Interviewer: What is the target, and where does the binder sit?

Designer: It is a DUF3168 domain-containing protein from Alphaproteobacteria, possibly a single domain of it. The site is a stretch of beta strands with neighbouring loops and helices.

Interviewer: The target sequence is: MTPELSLQKAIRDRLVGSAEITSHVPAANILDRNERPNPTPSIILGECHSVDEGDSIARRLTRIYCDIHVWKREPSTVGVKIIAGHARIALHQRLVLDAGFHCADSRLASVRIMRDPDGETSHAILTLSALVEDLI

The starting design, a 72-residue minibinder, is: GRLSPQQMLLLRAIEDWWRWVQRRGERPADDDVFTMDVEIEDADGNESSERLTFTAAQAREIAAYFDRLRAQ

Predicted complex (target, then binder):
């Protein structure tokens, strides 16, 4: 288990466990892989990327960025904004990772809201920044 | 020169769109032009909105740029 995979799993578990989110996005549509065709509405967990924070002599600390994609076919951005708002709330509390890892800090580094050029689909991207300590 | 953090977020939005188009199996012509409105909230809660206009060729080049960055 890598810290990136543990973080992605924790994010998914938190989103699926939110009744506010699942009332808008079926739990079956909260995925760590894109399917073809993409279900709508859906939340797709993007890749997680690590940046080494250095420098506790005794501790391995890694800053990890994860993109969370929200998709919804709708006439405006209202639906993805509602879903993104619930995701912000669900992810506000510190994430609980697998044994051997500790999430020391997490926050949204950015939220982007857009309409696809097709005029039918909304897309939100939440970028989560988490500082993860390797306890082993 | 160097890109500002906001410019990077806007380029990432184009890359995300391009990757999504590719996953859907769409093959736009190089000269096809697209417009995207992007609303951004940063970590400090600052909000901005930009209208982007780009060609499919530009989107492909932007995605290639990020591929090179990730390979470094």
């Amino acid at each position: 288990m890598t810290p990136e995979l543990s973080l992605q799993k924790a994010i998914r578990d938190r989103l699926v466990g939110s009744a506010e989110i699942t009332s808008h996005v079926p739990a079956a549509n909260i995925l760590d892989r894109n399917e073809r065709p993409n279900p709508t509405p859906s939340i797709i967990l993007g890749e997680c990327h690590s940046v080494d924070e250095g420098d506790s002599i005794a501790r391995r600390l890694t800053r990890i960025y994860c993109d969370i994609h929200v998709w919804k076919r709708e006439p405006s951005t209202v639906g993805v904004k509602i879903i993104a708002g619930h995701a912000r709330i669900a992810l506000h509390q510190r994430l609980v990772l697998d044994a051997g890892f500790h999430c020391a800090d997490s926050r949204l580094a950015s939220v982007r809201i857009m309409r696809d050029p097709d005029g039918e689909t909304s897309h939100a991207i939440l970028t989560l920044s988490a500082l993860v300590e390797d306890l082993i | 020169g160097r890109l500002s953090p906001q410019q990077m977020l806007l380029l990432r939005a184009i890359e995300d769109w391009w990757r999504w188009v590719q996953r859907r199996g769409e093959r736009p012509a190089d000269d096809d032009v697209f417009t995207m409105d992007v609303e951004i909230e940063d970590a400090d809660g600052n909000e901005s909105s930009e209208r982007l206009t780009f060609t499919a060729a530009q989107a492909r080049e932007i995605a290639a740029y990020f591929d090179r960055l990730r390979a470094q």

How are replacements judged?

Designer: Each step is compared with the parent, the best design so far. All structures and binding effects are computed predictions, with no experimental measurement behind them.

Interviewer: What happens with E39N and I40L, in the binder's first strand?

Designer: They are expected to reduce affinity sharply. Binder E39 forms a salt bridge with target K81 and a backbone hydrogen bond with target I113, while binder I40 makes little contact. The variant has no reliably modelled placement, so the cause is unclear, and the parent stays.

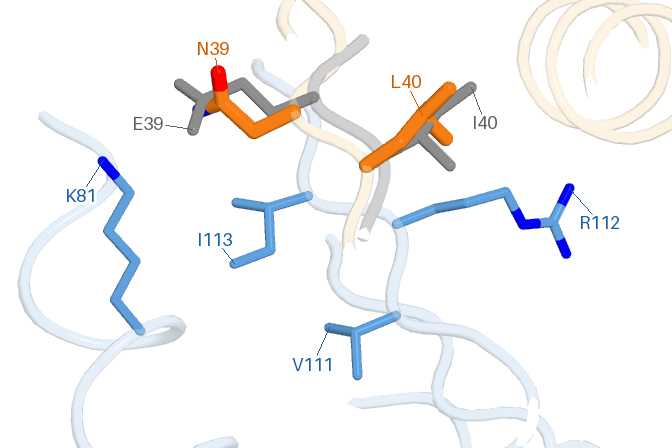
E39N and I40L, with old side chains gray, new ones orange, and target K81, V111, R112 and I113 blue. These views use one predicted model apiece and draw its polar contacts as dashes; the text follows the consensus of the predictions, so the two can differ.

Interviewer: And R23K in the first helix, with D37L in the strand?

Designer: Expected affinity is about the same, so neither is kept. Binder R23 contacts target N34 and R36; lysine hydrogen-bonds to their backbones and to target N38. Binder position 37 stays peripheral, and elsewhere one salt bridge forms as another breaks.

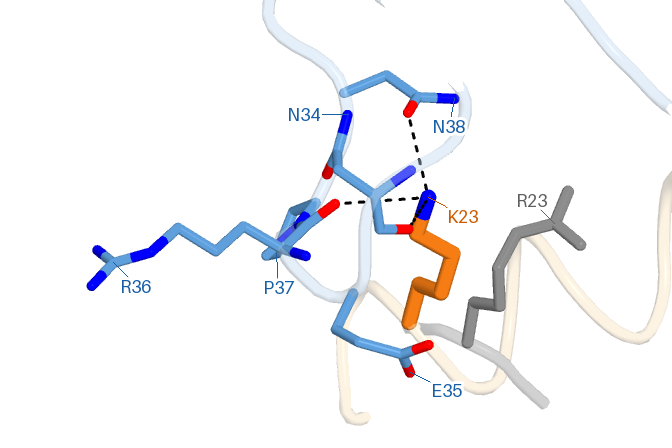
R23K beside target N34, E35, R36, P37 and N38.

Interviewer: What about R23V alone?

Designer: No real change in affinity is expected, and the parent stands. Valine has no lasting target contact, which suggests that arginine's hold on this loop contributes little.

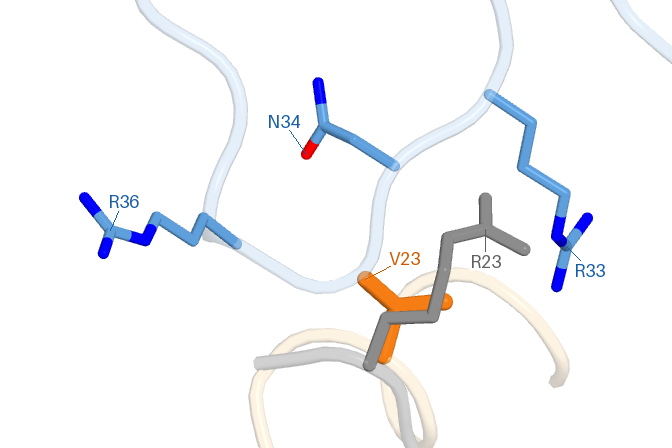
R23V with target R33, N34 and R36.

Interviewer: How do A13E in the helix and D42N in the strand fare?

Designer: A large reduction in affinity is expected, so both are dropped. Binder A13 grazes target R112 and M114, and binder D42 grazes target A109 and S110. The new complex is too uncertain to show which replacement matters.

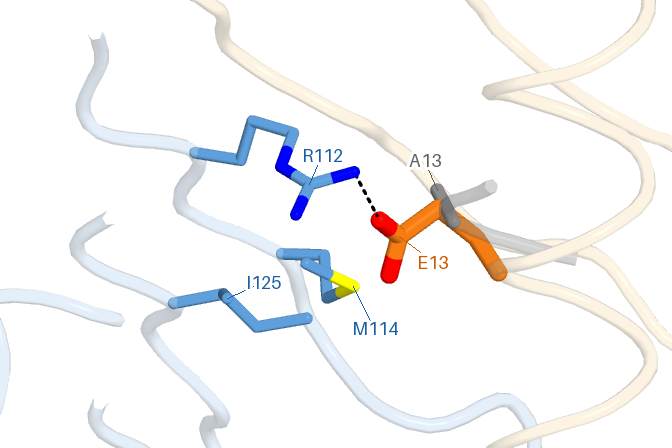
A13E near target R112, M114 and I125.

Interviewer: And the strand neighbours F34Y and T35E?

Designer: They are expected to leave affinity essentially unchanged, and are not kept. Either ring rests on target P117, which binder position 35 only brushes. The added hydroxyl and charge apparently find no partner.

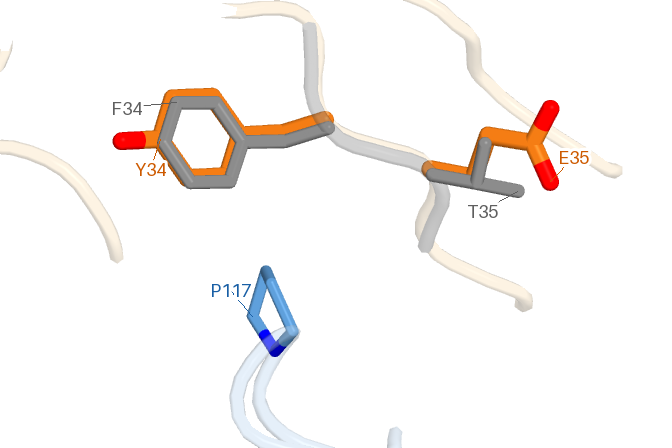
F34Y and T35E beside target P117.

Interviewer: What does A13D do?

Designer: It is expected to enhance affinity, and becomes the parent. Where alanine hardly reached, aspartate lies against target R112, M114 and I125 and forms a salt bridge with that arginine. Binder I40 also gains contact with target R112, while binder L9 loses its hydrogen bond there. A short acid seems to suit this spot. The earlier glutamate may be too long, but D42N clouds that comparison.

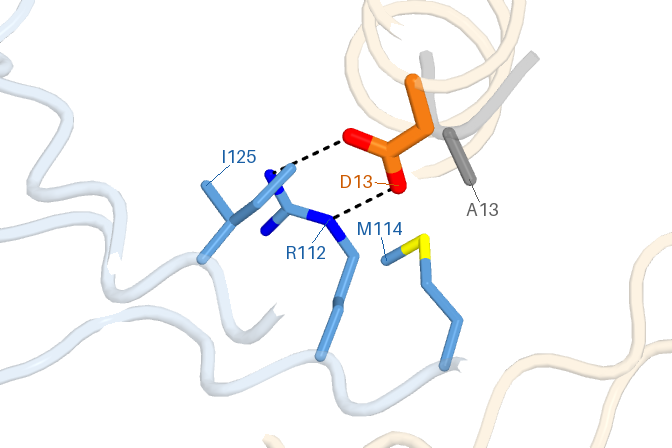
A13D with target R112, M114 and I125.

Interviewer: What follows from D13G with R24P, both in the helix?

Designer: This step is expected to reduce affinity, so the parent holds. Two salt bridges vanish: binder D13 to target R112, and binder R24 to target D118. Glycine and proline also tend to destabilize helices, so either could contribute.

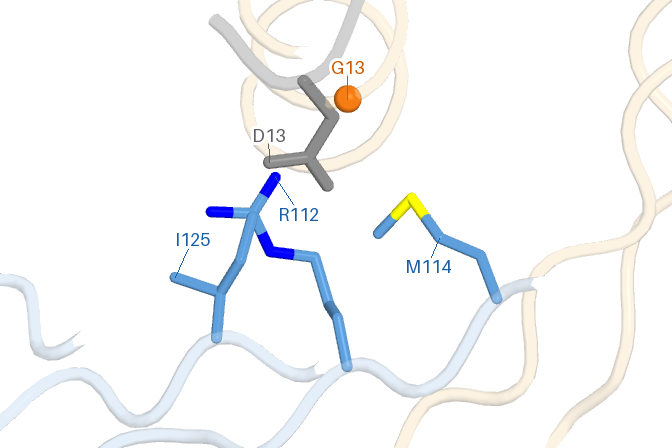
D13G near target R112, M114 and I125.

Interviewer: And A43V, in the loop after the strand?

Designer: Reduced affinity is expected, and alanine stays. Both residues touch target A109 and hydrogen-bond to its backbone, and valine also reaches target R107. These local contacts don't explain the decline.

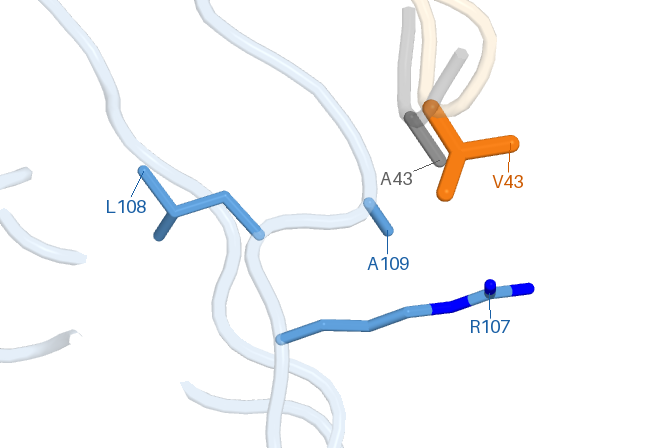
A43V beside target R107, L108 and A109.

Interviewer: What about D16W, in the helix?

Designer: This replacement is expected to enhance affinity, and joins A13D in the parent. Aspartate only skims target H69, H123 and I125, whereas tryptophan settles against target H69, W71, D116 and H123. Its broad ring plausibly covers an aromatic patch that a small acid leaves open.

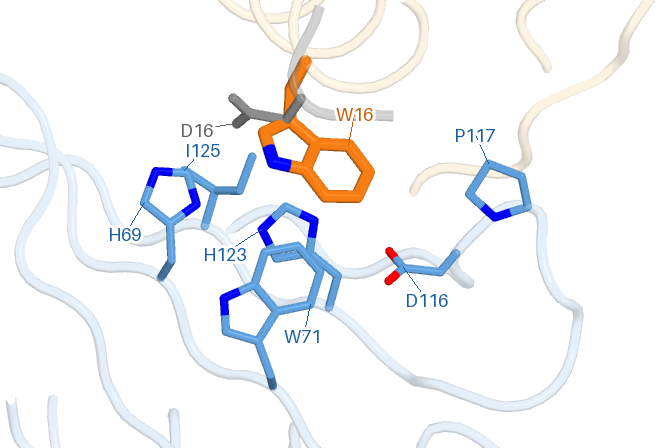
D16W among target H69, W71, D116, P117, H123 and I125.

Interviewer: Earlier in that helix, how do L9P and R12Y fare?

Designer: They are expected to reduce affinity greatly, and are discarded. Proline keeps leucine's contact with target R112 but loses target T127. Tyrosine turns a salt bridge with target D67 into a hydrogen bond and packing. Helix strain from proline or the lost charge pair might be responsible.

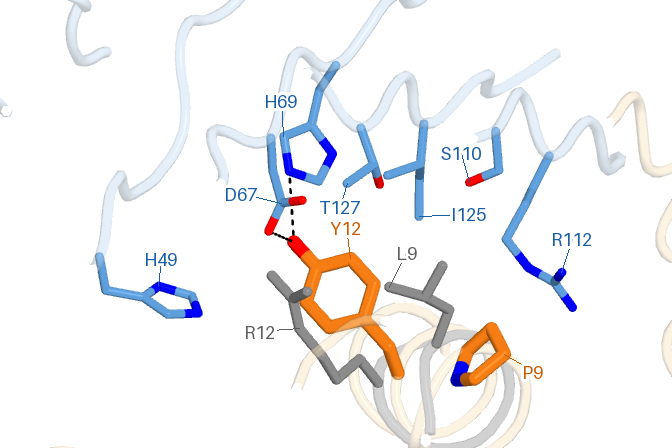
L9P and R12Y with target residues including D67, R112 and T127.

Interviewer: And W20Y in the helix, with V38T in the strand?

Designer: Expected affinity is much reduced, leaving the parent in place. Binder position 20 shifts from target P117 and D118 to target W71, while binder W16 loses target W71 and H123. Threonine keeps valine's contact with target R112 and adds target M114. Tyrosine may displace binder W16, though its effect is not isolated.

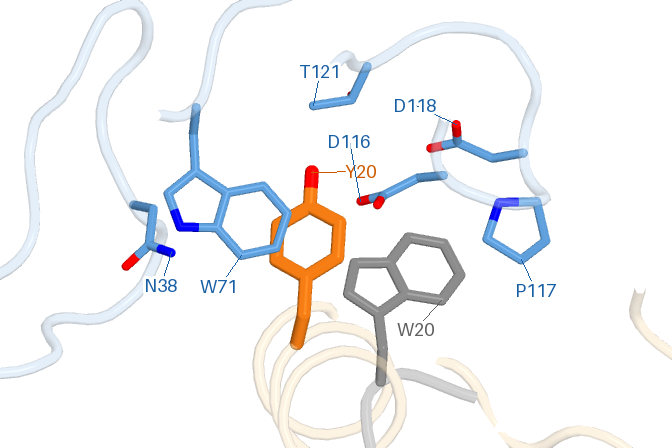
W20Y with target residues including W71, P117 and D118.

Interviewer: What about W20Q, with E41F in the strand?

Designer: Together they are expected to enhance affinity greatly, and both enter the parent. Phenylalanine gives up glutamate's salt bridge with target R88, keeps the backbone bond to target V111, and lies against the hydrophobic side chains of target V111 and I113. Glutamine touches target D116 and P117, where tryptophan touched P117 and D118. Binder W17 gains a hydrogen bond to the backbone of target R115, and binder V21 reaches target P117. Better strand packing and a closer fit to the loop could both help, so the credit belongs to the pair.

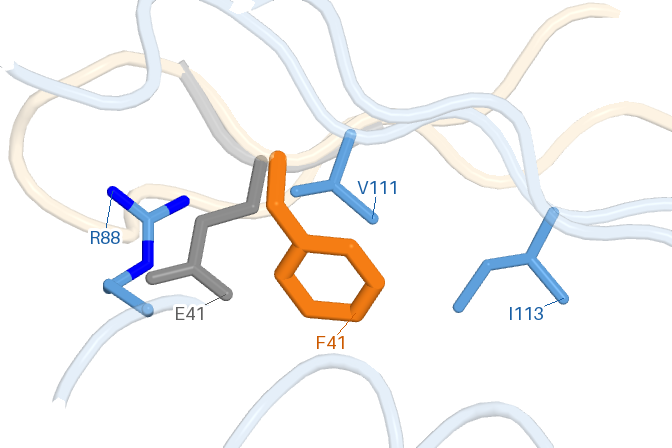
E41F beside target R88, V111 and I113.

Interviewer: What does W17N do in the helix?

Designer: A steep reduction in affinity is expected, so tryptophan stays. Asparagine still touches target P117, but loses the contact with target D116 and the bond to target R115. The large ring probably supplies both surface and reach.

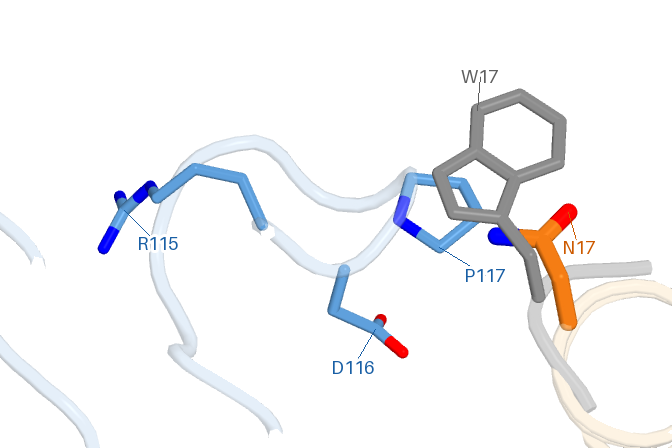
W17N with target R115, D116 and P117.

Interviewer: And V38I, in the strand?

Designer: Affinity is expected to hold roughly steady, and valine is retained. Both branched side chains lean on target R112, and the extra carbon seems to add little.

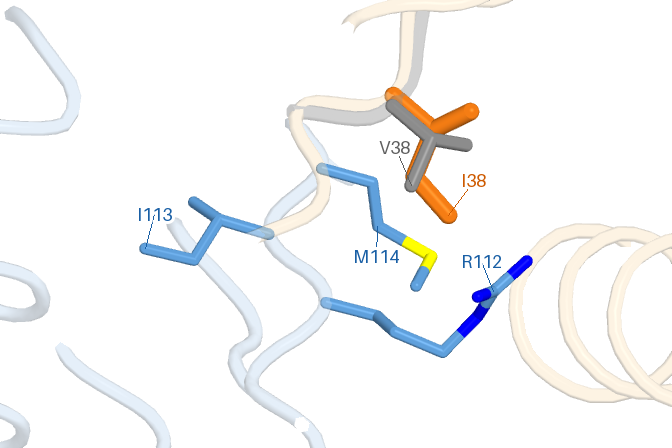
V38I near target R112, I113 and M114.

Interviewer: How about V38E with F41Y?

Designer: That pair is expected to reduce affinity severely, and is rejected. Glutamate contacts target M114 in place of target R112, and binder M36 loses its own contact with that methionine. Tyrosine preserves phenylalanine's contacts. Added polarity near hydrophobic groups may be costly at either position.

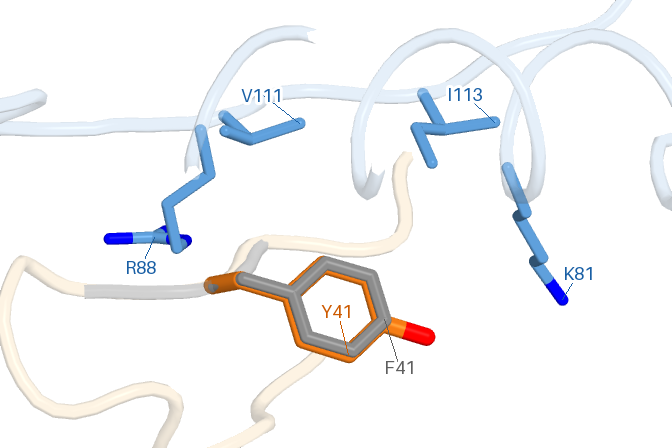
F41Y with target K81, R88, V111 and I113.

Interviewer: Back in the helix, what about D13N?

Designer: It is expected to reduce affinity by a wide margin, so aspartate remains. Asparagine still touches target M114, but offers target R112 a hydrogen bond in place of a salt bridge. Since the two side chains are nearly the same size, charge is the likely difference.

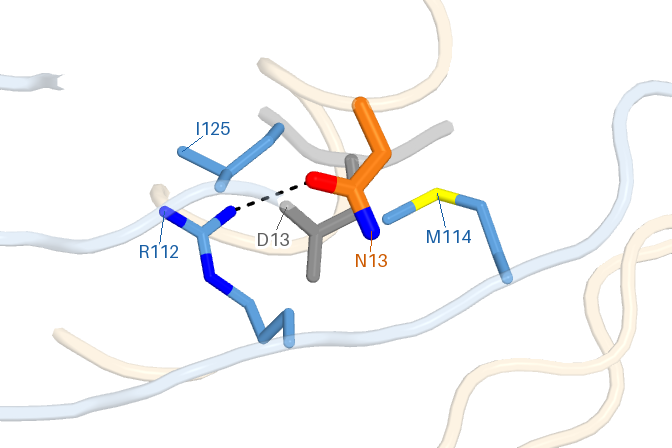
D13N beside target R112, M114 and I125.

Interviewer: And R23D?

Designer: Little change in affinity is expected, and it is not adopted. Binder R23 sits near the like-charged target R36, and aspartate makes a salt bridge there instead. As with lysine and valine, the position seems to matter little, perhaps because water screens its charges.

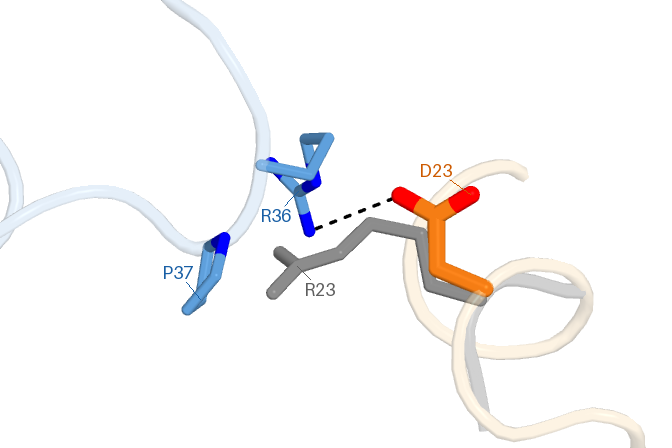
R23D near target R36 and P37.

Interviewer: Which design is best overall?

Designer: The one carrying A13D, D16W, W20Q and E41F. Together they are expected to enhance affinity greatly over the start, and the interface is confidently predicted. Its sequence is: GRLSPQQMLLLRDIEWWWRQVQRRGERPADDDVFTMDVEIFDADGNESSERLTFTAAQAREIAAYFDRLRAQ

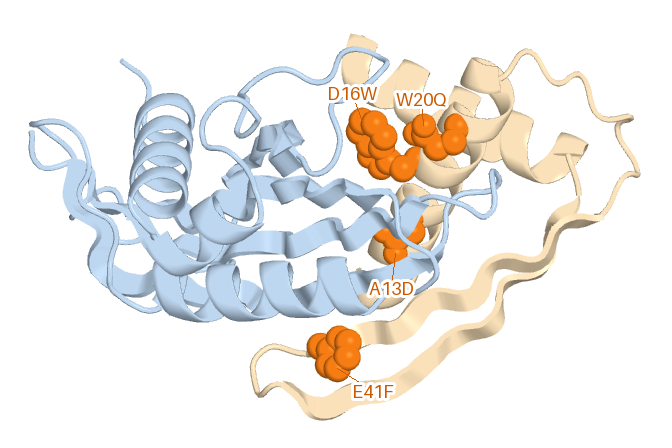
The final complex, with the target pale blue, the binder pale orange, and the side chains from A13D, D16W, W20Q and E41F as orange spheres.

Interviewer: What does this target want from a binder?

Designer: Along the binder's helix, the predictions favor a short acid at 13 facing target R112, tryptophan at 16 over target H69, W71 and H123, and tryptophan at 17 against target R115 to P117. Single replacements support each of these.

They also favor glutamine at binder position 20 together with phenylalanine at 41, whose ring covers target V111 and I113. Binder positions 39, 41 and 43 pair backbone to backbone with target I113, V111 and A109. Binder position 23 tolerates varied chemistry, and 38 accepts valine or isoleucine.

In the binder, the predictions argue against neutralizing D13, shrinking W17 to asparagine or enlarging A43 to valine. Less certainly, because these come from paired steps, they discourage helix prolines, polar residues at 38, and altering E39 and I40 together. An added contact or salt bridge does not by itself ensure higher predicted affinity.